The target was a bacterial polyketide cyclase.

Target sequence: MSGDLVSRIEECIDIAASPTTIFRFCHDATLRSKWDERVVSVELITPQPVRAGTLLSIDARHSSGPVFSWEAEYVGFQFPSRSELRVIDAAPSSWFSAGSEEWQFKSVGGGARLTLTWDYQPRGFLGRALDKLGRRASMQRVIKRSLINLKVMVEAG

Starting minibinder: EIEETRRAIERDFREIGEKYRRFAEAFERAGGRMTPEAAGELEKLVSVVKRAALRIAYLEVLLRAAQ

Folding the sequences together gives this model.
């Protein structure tokens, strides 16, 4: 965890499927936009499959805002228990200038527990103010909805 | 992977040309002012350039590994 990041969102959800199954769903770029409300599209800069060192280009939005692009690298990738995606750069219109997203998958009775941790630096003084005034809470709700979407998709398949 | 990456870079440069034309058109319509619309088109162009640059850096890694 870097001391340079000023904000953190953590969400977890229990899904009735193995860590392996959930991990594969989470890291399939063709499925990402179908469950993750933050994501419009994902393009692998490096070839498939997703692995340590994979580079991504992500088109995203915050809630109903404008689409922005950011690039990232998987700096940790331990199938099927953990991954860490780190921001390389984000477009000026993004609400963050830096960040890291960690996923942890733990076996629990009846399935697995997925924990998502998003550490990020809000963009500038205004971004820090908006973060405290409600933008962080709004993004946390979007992340929770996305995890619920993931749960429904995984459990239906 | 080398040829696949090379082809992807070619696609990136075609997209860079398209995004440049869209930015230039928006900027000209605004009389040379950086309106929100023109700034948005520029941002899209810069994003494709960044993606291409990362893919070129990756191609260099692939080429060195092949030696």
């Amino acid at each position: 965890m870097s001391g340079d990041l000023v904000s953190r969102i953590e969400e977890c959800i229990d899904i009735a499927a193995s860590p392996t199954t959930i991990f594969r769903f989470c890291h399939d770029a063709t499925l990402r936009s179908k469950w993750d409300e933050r994501v419009v599209s994902v393009e692998l800069i490096t070839p498939q499959p997703v692995r340590a060192g994979t580079l991504l280009s992500i088109d995203a939005r915050h809630s109903s805002g404008p689409v922005f692009s950011w690039e990232a690298e998987y700096v940790g990738f331990q199938f099927p228990s953990r991954s860490e995606l780190r921001v390389i750069d984000a477009a000026p219109s993004s609400w963050f200038s830096a960040g890291s997203e960690e996923w942890q998958f733990k076996s629990v009775g009846g399935g697995a527990r997925l924990t998502l941790t998003w550490d990020y630096q809000p963009r500038g003084f205004l971004g820090r103010a908006l973060d405290k005034l409600g933008r962080r809470a709004s993004m946390q709700r979007v992340i929770k909805r996305s995890l619920i979407n993931l749960k429904v998709m995984v459990e239906a398949g | 992977e080398i040829e696949e990456t090379r082809r992807a870079i070619e696609r990136d440069f075609r997209e860079i040309g398209e995004k440049y034309r869209r930015f230039a058109e928006a900027f000209e319509r605004a009389g040379g002012r950086m309106t929100p619309e023109a700034a948005g088109e520029l941002e899209k162009l810069v994003s494709v350039v960044k993606r291409a640059a990362l893919r070129i850096a990756y191609l260099e890694v692939l080429l060195r590994a092949a030696q």

All structures and outcomes here were computed rather than measured, with each mutation judged by how a predictive model scored the interface.

The first design made Tyr58Glu in the binder's second helix, where the tyrosine had rested on target Thr46 and Pro47. It was less likely to bind than the start, by the model. No reliable pose emerged, perhaps because a carboxylate was a poor substitute for a ring lying against proline.

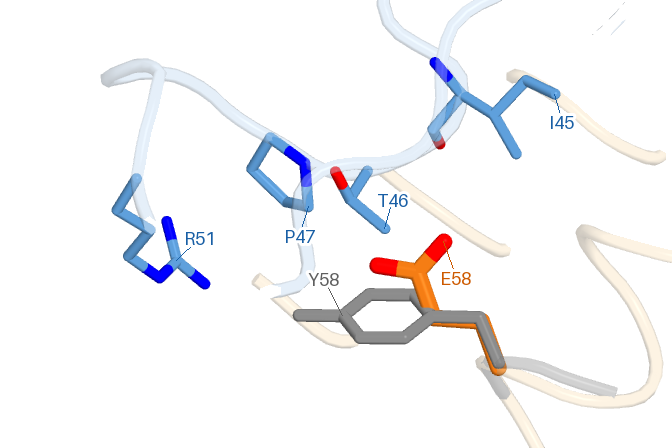
Tyr58Glu overlaid on the earlier pose, with the old side chain gray, the new one orange, and target Ile45, Thr46, Pro47 and Arg51 blue. Dashes in these pictures mark polar contacts in a single prediction; a bond that most other predictions lack is treated as absent in the text.

Next came Glu4Trp with Leu54Trp. Glu4, on the first helix, had grazed target Pro47, while Leu54, on the second, sat against target Ile45, Glu71 and Ile88. The pair was inferior by the score and could not be placed confidently. Tryptophan may have been too large for the leucine's niche.

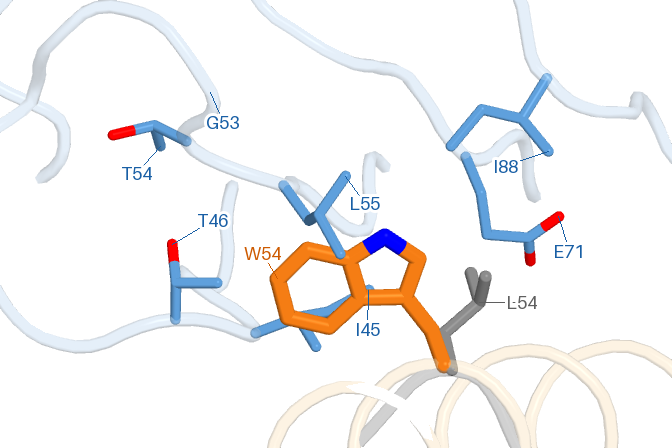
Leu54Trp overlaid on the earlier pose, among target Ile45, Leu55, Glu71 and Ile88.

Glu43Met, Arg55Ile and Tyr58Trp changed the second helix together. Binder Glu43 had lain along target Ala91 to Ser93, hydrogen bonding to the serine. Arg55 had paired with the target's own Glu43 and held the Ile45 backbone, and Tyr58 had covered target Thr46 and Pro47. The model judged binding less likely. Without a dependable pose, the cause remained unclear.

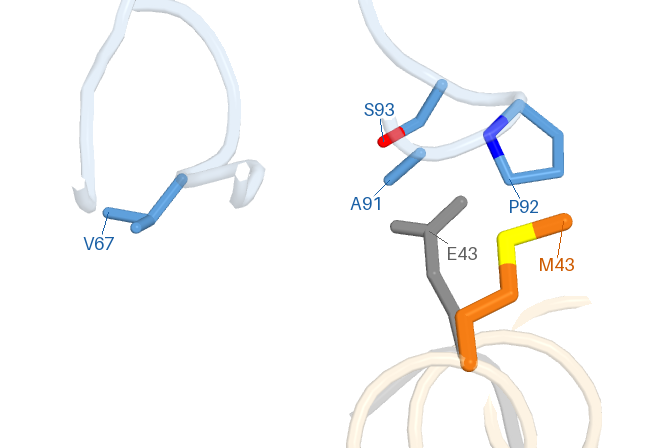
Glu43Met overlaid on the earlier pose, beside target Ala91, Pro92 and Ser93.

Glu4Trp was then made alone, replacing the glutamate that skimmed target Pro47. This design was far superior by the score and became the incumbent. The indole spread across target Ile45, Thr46 and Pro47, probably burying nonpolar loop surface that glutamate had left exposed. That also implicated Leu54Trp in the earlier pair's setback.

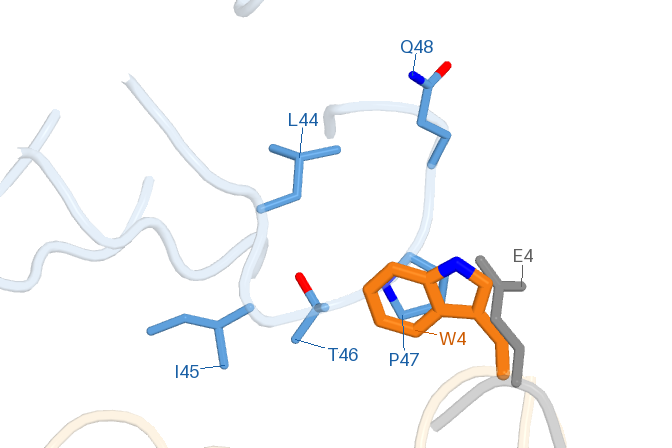
Glu4Trp beside target Ile45, Thr46 and Pro47.

On that background, Glu1Gln altered a residue touching target Pro47 and paired with target Arg51, while Glu43Tyr replaced the binder's partner for target Ser93. Binding became less likely, by the model. Gln1 kept the proline contact without the salt bridge, and Tyr43 found no lasting partner, so lost polar interactions were a plausible cause.

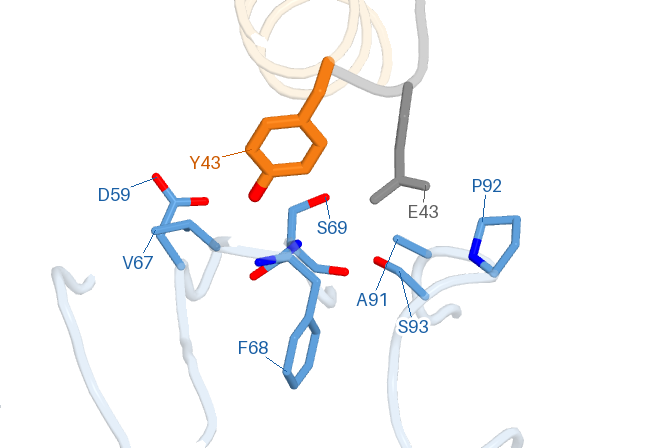
Glu43Tyr near target Val67, Ala91, Pro92 and Ser93.

Another design combined Glu43Met, Ser47His and Lys50Arg along the second helix. Binder Glu43 had held target Ser93, Ser47 had brushed target Ser69, Glu71 and Ala91, and Lys50 had leaned on target Glu71 while pairing with Asp89. By the score, it was far inferior. His47 and Arg50 both hydrogen bonded to target Ser69, and Arg50 bridged both acids, but Met43 made no stable contact. The gains apparently could not make up for releasing the Ser93 loop.

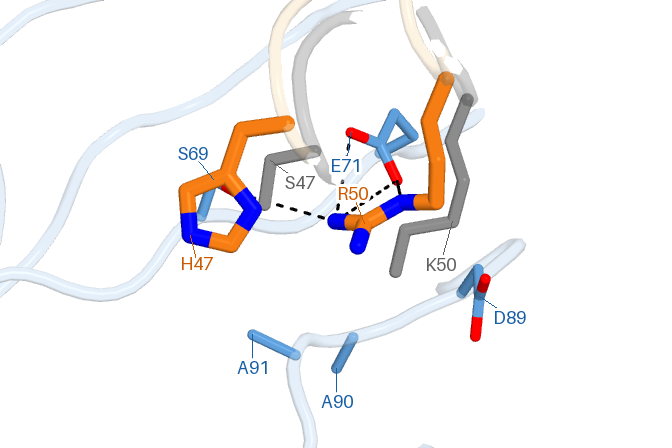
Lys50Arg and Ser47His with target Ser69, Glu71 and Asp89.

Gly40Gln added a side chain at a second-helix position with no persistent target contact. The score was essentially unchanged, and the incumbent stayed. The glutamine only grazed target Pro66 and Val67, presumably too lightly to matter.

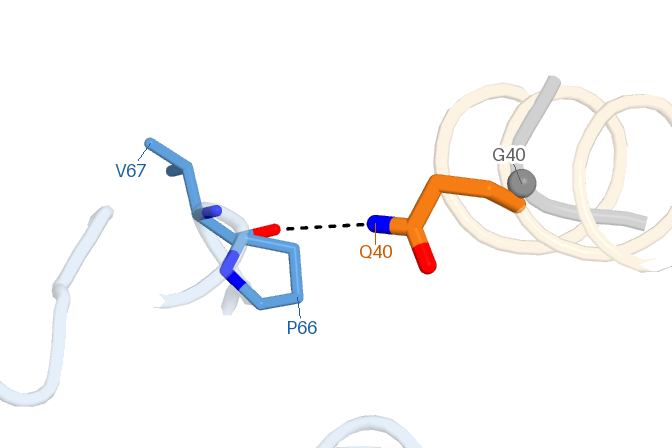
Gly40Gln near target Pro66 and Val67.

Arg51Phe replaced a second-helix arginine that lay against target Glu43, Ile45 and Ser57 and formed a salt bridge to the glutamate. The model found this design far less likely to bind and gave it no trustworthy pose. The charge was gone, and a rigid ring may have fitted poorly where arginine could bend.

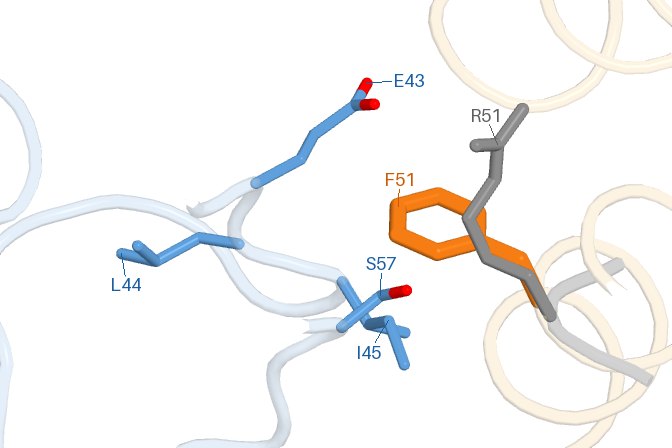
Arg51Phe with target Glu43, Ile45 and Ser57.

Arg55Lys exchanged one positive side chain for another where the binder paired with target Glu43 and hydrogen bonded to the backbone of Leu44 and Ile45. It proved far inferior by the score, and its placement was uncertain. Charge alone seemed insufficient, since lysine lacks the guanidinium group's broad array of hydrogen bond donors.

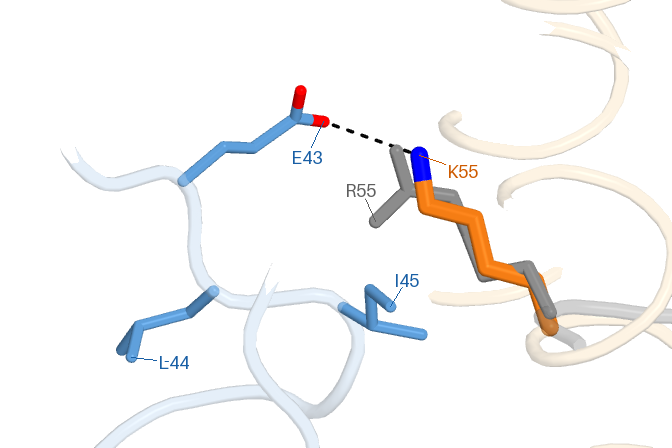
Arg55Lys with target Glu43, Leu44 and Ile45.

Arg51Glu reversed the charge of the binder residue facing target Glu43, Ile45 and Ser57. Binding was much less likely, by the model. No convincing pose resulted, though repulsion from target Glu43 and nearby Glu71 was a reasonable explanation.

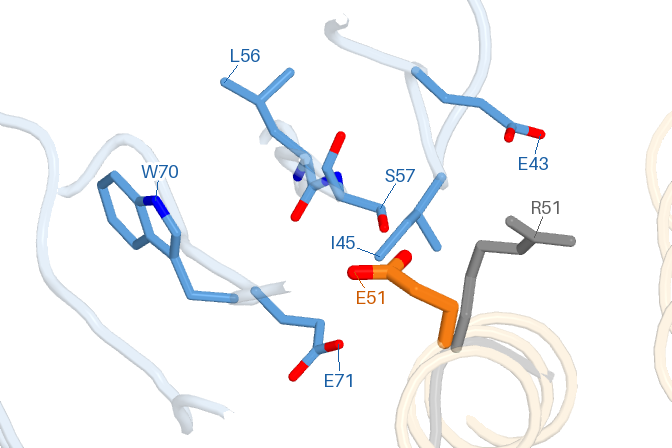
Arg51Glu overlaid on the earlier pose, near target Glu43, Ile45, Ser57 and Glu71.

Lys50Tyr put a ring in place of the lysine that touched target Glu71 and paired with Asp89. The score rated it inferior to the incumbent. Tyrosine lay against target Glu71, Ile88 and Asp89, but that packing probably did not repay the lost salt bridge on so acidic a patch.

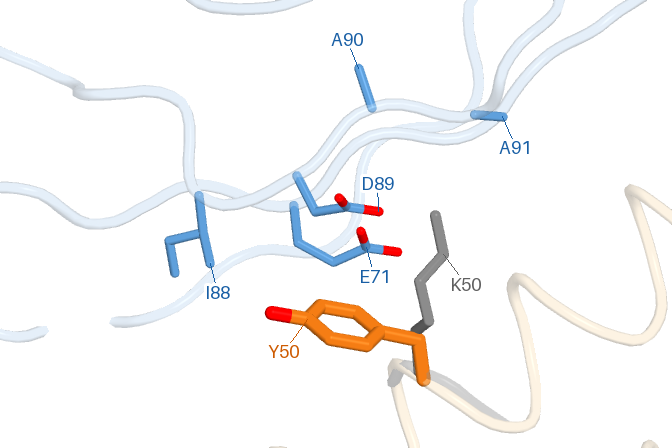
Lys50Tyr with target Glu71, Ile88 and Asp89.

Thr5Phe and Ser47Val changed two lightly engaged residues, the first near target Pro47 and the second near target Ser69, Glu71 and Ala91. This design was less likely to bind, by the model. Phe5 settled on target Thr46 and Pro47, and Val47 on Ser69. However, binder Glu43 lost its packing on target Ala91 and Pro92 and its bond to the Ser93 backbone, which may have outweighed the new contacts.

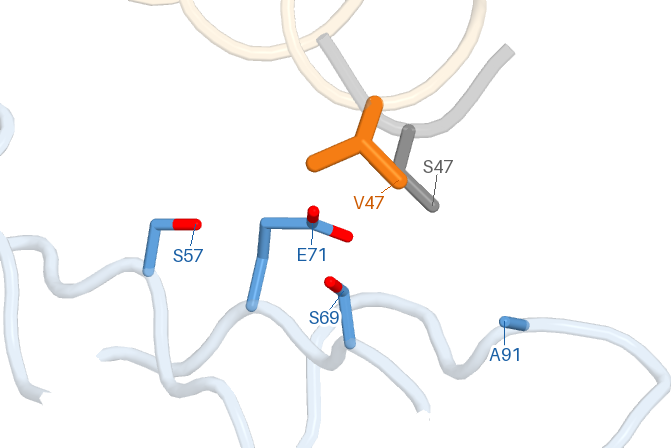
Ser47Val among target Ser57, Ser69, Glu71 and Ala91.

Glu1Asp, Gly40Gln and Arg51Val came together. Glu1 had contacted target Pro47 and Arg51, Gly40 had no regular partner, and binder Arg51 had engaged target Glu43, Ile45 and Ser57. Superior by the score, this became the incumbent. Asp1 stayed on target Pro47, Gln40 brushed Pro66, and Val51 met Ile45, while the salt bridges from positions 1 and 51 disappeared. Compact, nonpolar valine may have suited the isoleucine, although its contribution was not isolated.

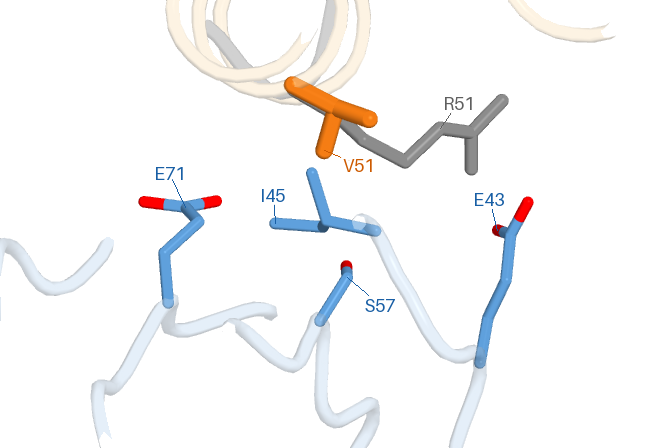
Arg51Val with target Glu43, Ile45, Ser57 and Glu71.

From there, Asp1Glu, Val51Trp and Tyr58Arg altered the residues resting, respectively, on target Pro47, on Ile45, and on Thr46 and Pro47. The model considered binding far less likely and offered no reliable arrangement. Crowding at position 51 and loss of the ring at 58 were both plausible causes.

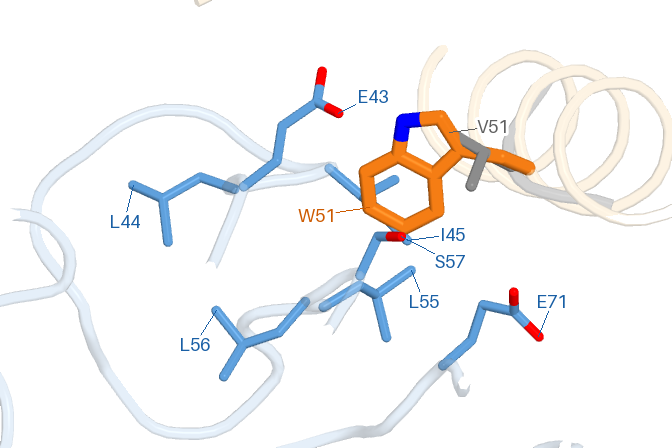
Val51Trp overlaid on the earlier pose, near target Glu43, Ile45, Leu55 and Ser57.

Ala8Gly and Val61Lys, one on each helix, replaced residues with no sustained contact with the target. The result was more likely to bind, by the model, and took over as incumbent. Neither new residue engaged the target steadily, and binder Arg55 lost its bond to the target Leu44 backbone, so the contacts did not explain the gain.

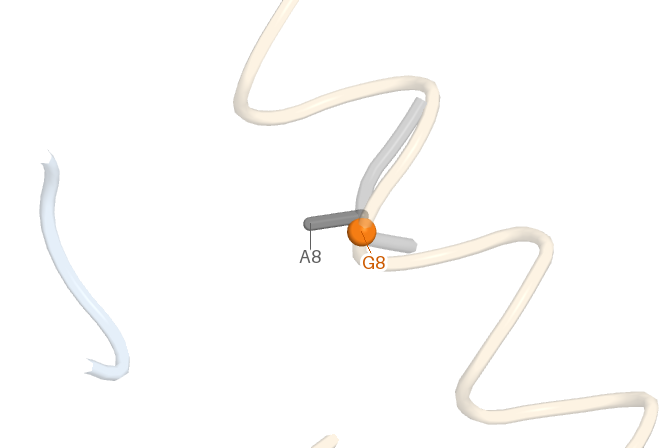
Ala8Gly, with no target residue near enough to be drawn.

Lys50Tyr was then paired with Arg55Ile. In the incumbent, Lys50 bridged target Glu71 and Asp89, while Arg55 held target Glu43 and the Ile45 backbone. The design was far inferior by the score and lacked a dependable pose. Removing both positive groups probably left those target acids without partners.

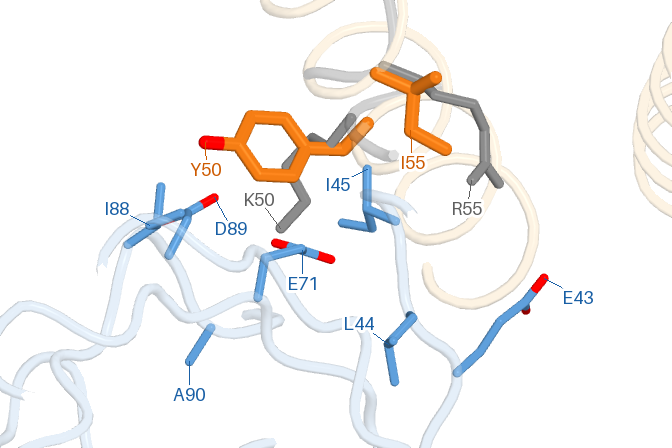
Lys50Tyr and Arg55Ile overlaid on the earlier pose, with target Glu43, Ile45, Glu71 and Asp89.

Trp4Val, Ser47Tyr and Val51Ile replaced the indole covering target Ile45 to Pro47, the serine skimming target Ser69, Glu71 and Ala91, and the valine on target Ile45. By the model, binding was far less likely. Val4 reached only Pro47, Tyr47 hydrogen bonded to target Ser57, and Ile51 remained on Ile45. Binder Asp1 and Tyr58 gained polar contacts with target Arg51, as did Lys61 with target Glu73, but binder Glu43 lost its packing and backbone bond at the Ser93 loop. Reduced contact with both target loops probably outweighed those additions.

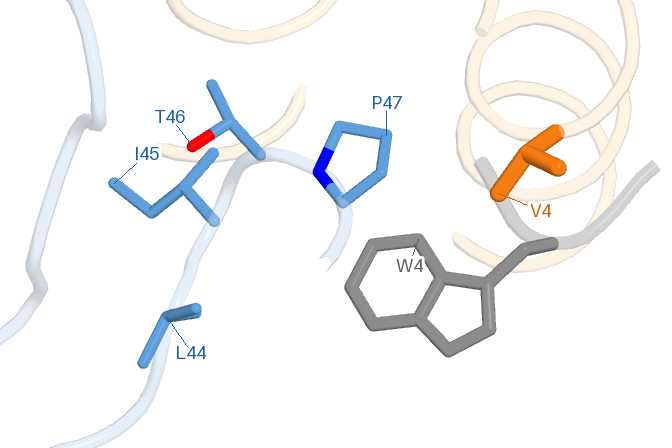
Trp4Val beside target Ile45, Thr46 and Pro47.

The best design overall carried Glu1Asp, Glu4Trp, Ala8Gly, Gly40Gln, Arg51Val and Val61Lys. It was far superior to the start by the score, and its interface was predicted with confidence.

Final sequence: DIEWTRRGIERDFREIGEKYRRFAEAFERAGGRMTPEAAQELEKLVSVVKVAALRIAYLEKLLRAAQ

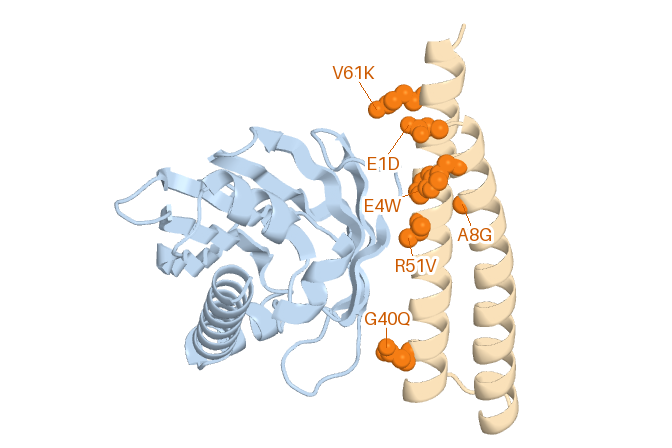
The final complex, with the target pale blue, the binder pale orange, and side chains that differ from the start as orange spheres.

The predictions favored a binder that covered the target's Ile45 to Pro47 loop with aromatic Trp4 and Tyr58, with Asp1 touching the proline and the smaller aliphatic Val51 and Leu54 against Ile45. Around that patch, they favored arginine at binder position 55 for target Glu43 and the Ile45 backbone, lysine at 50 for target Glu71 and Asp89, and glutamate at 43 for the target's Ala91 to Ser93 loop. They disfavored acids at 51 or 58, large rings at 50, 51 or 54, and even lysine at 55. Larger residues at 47 also warranted caution, since they appeared only in inferior combinations in which binder position 43 lost contacts with its loop.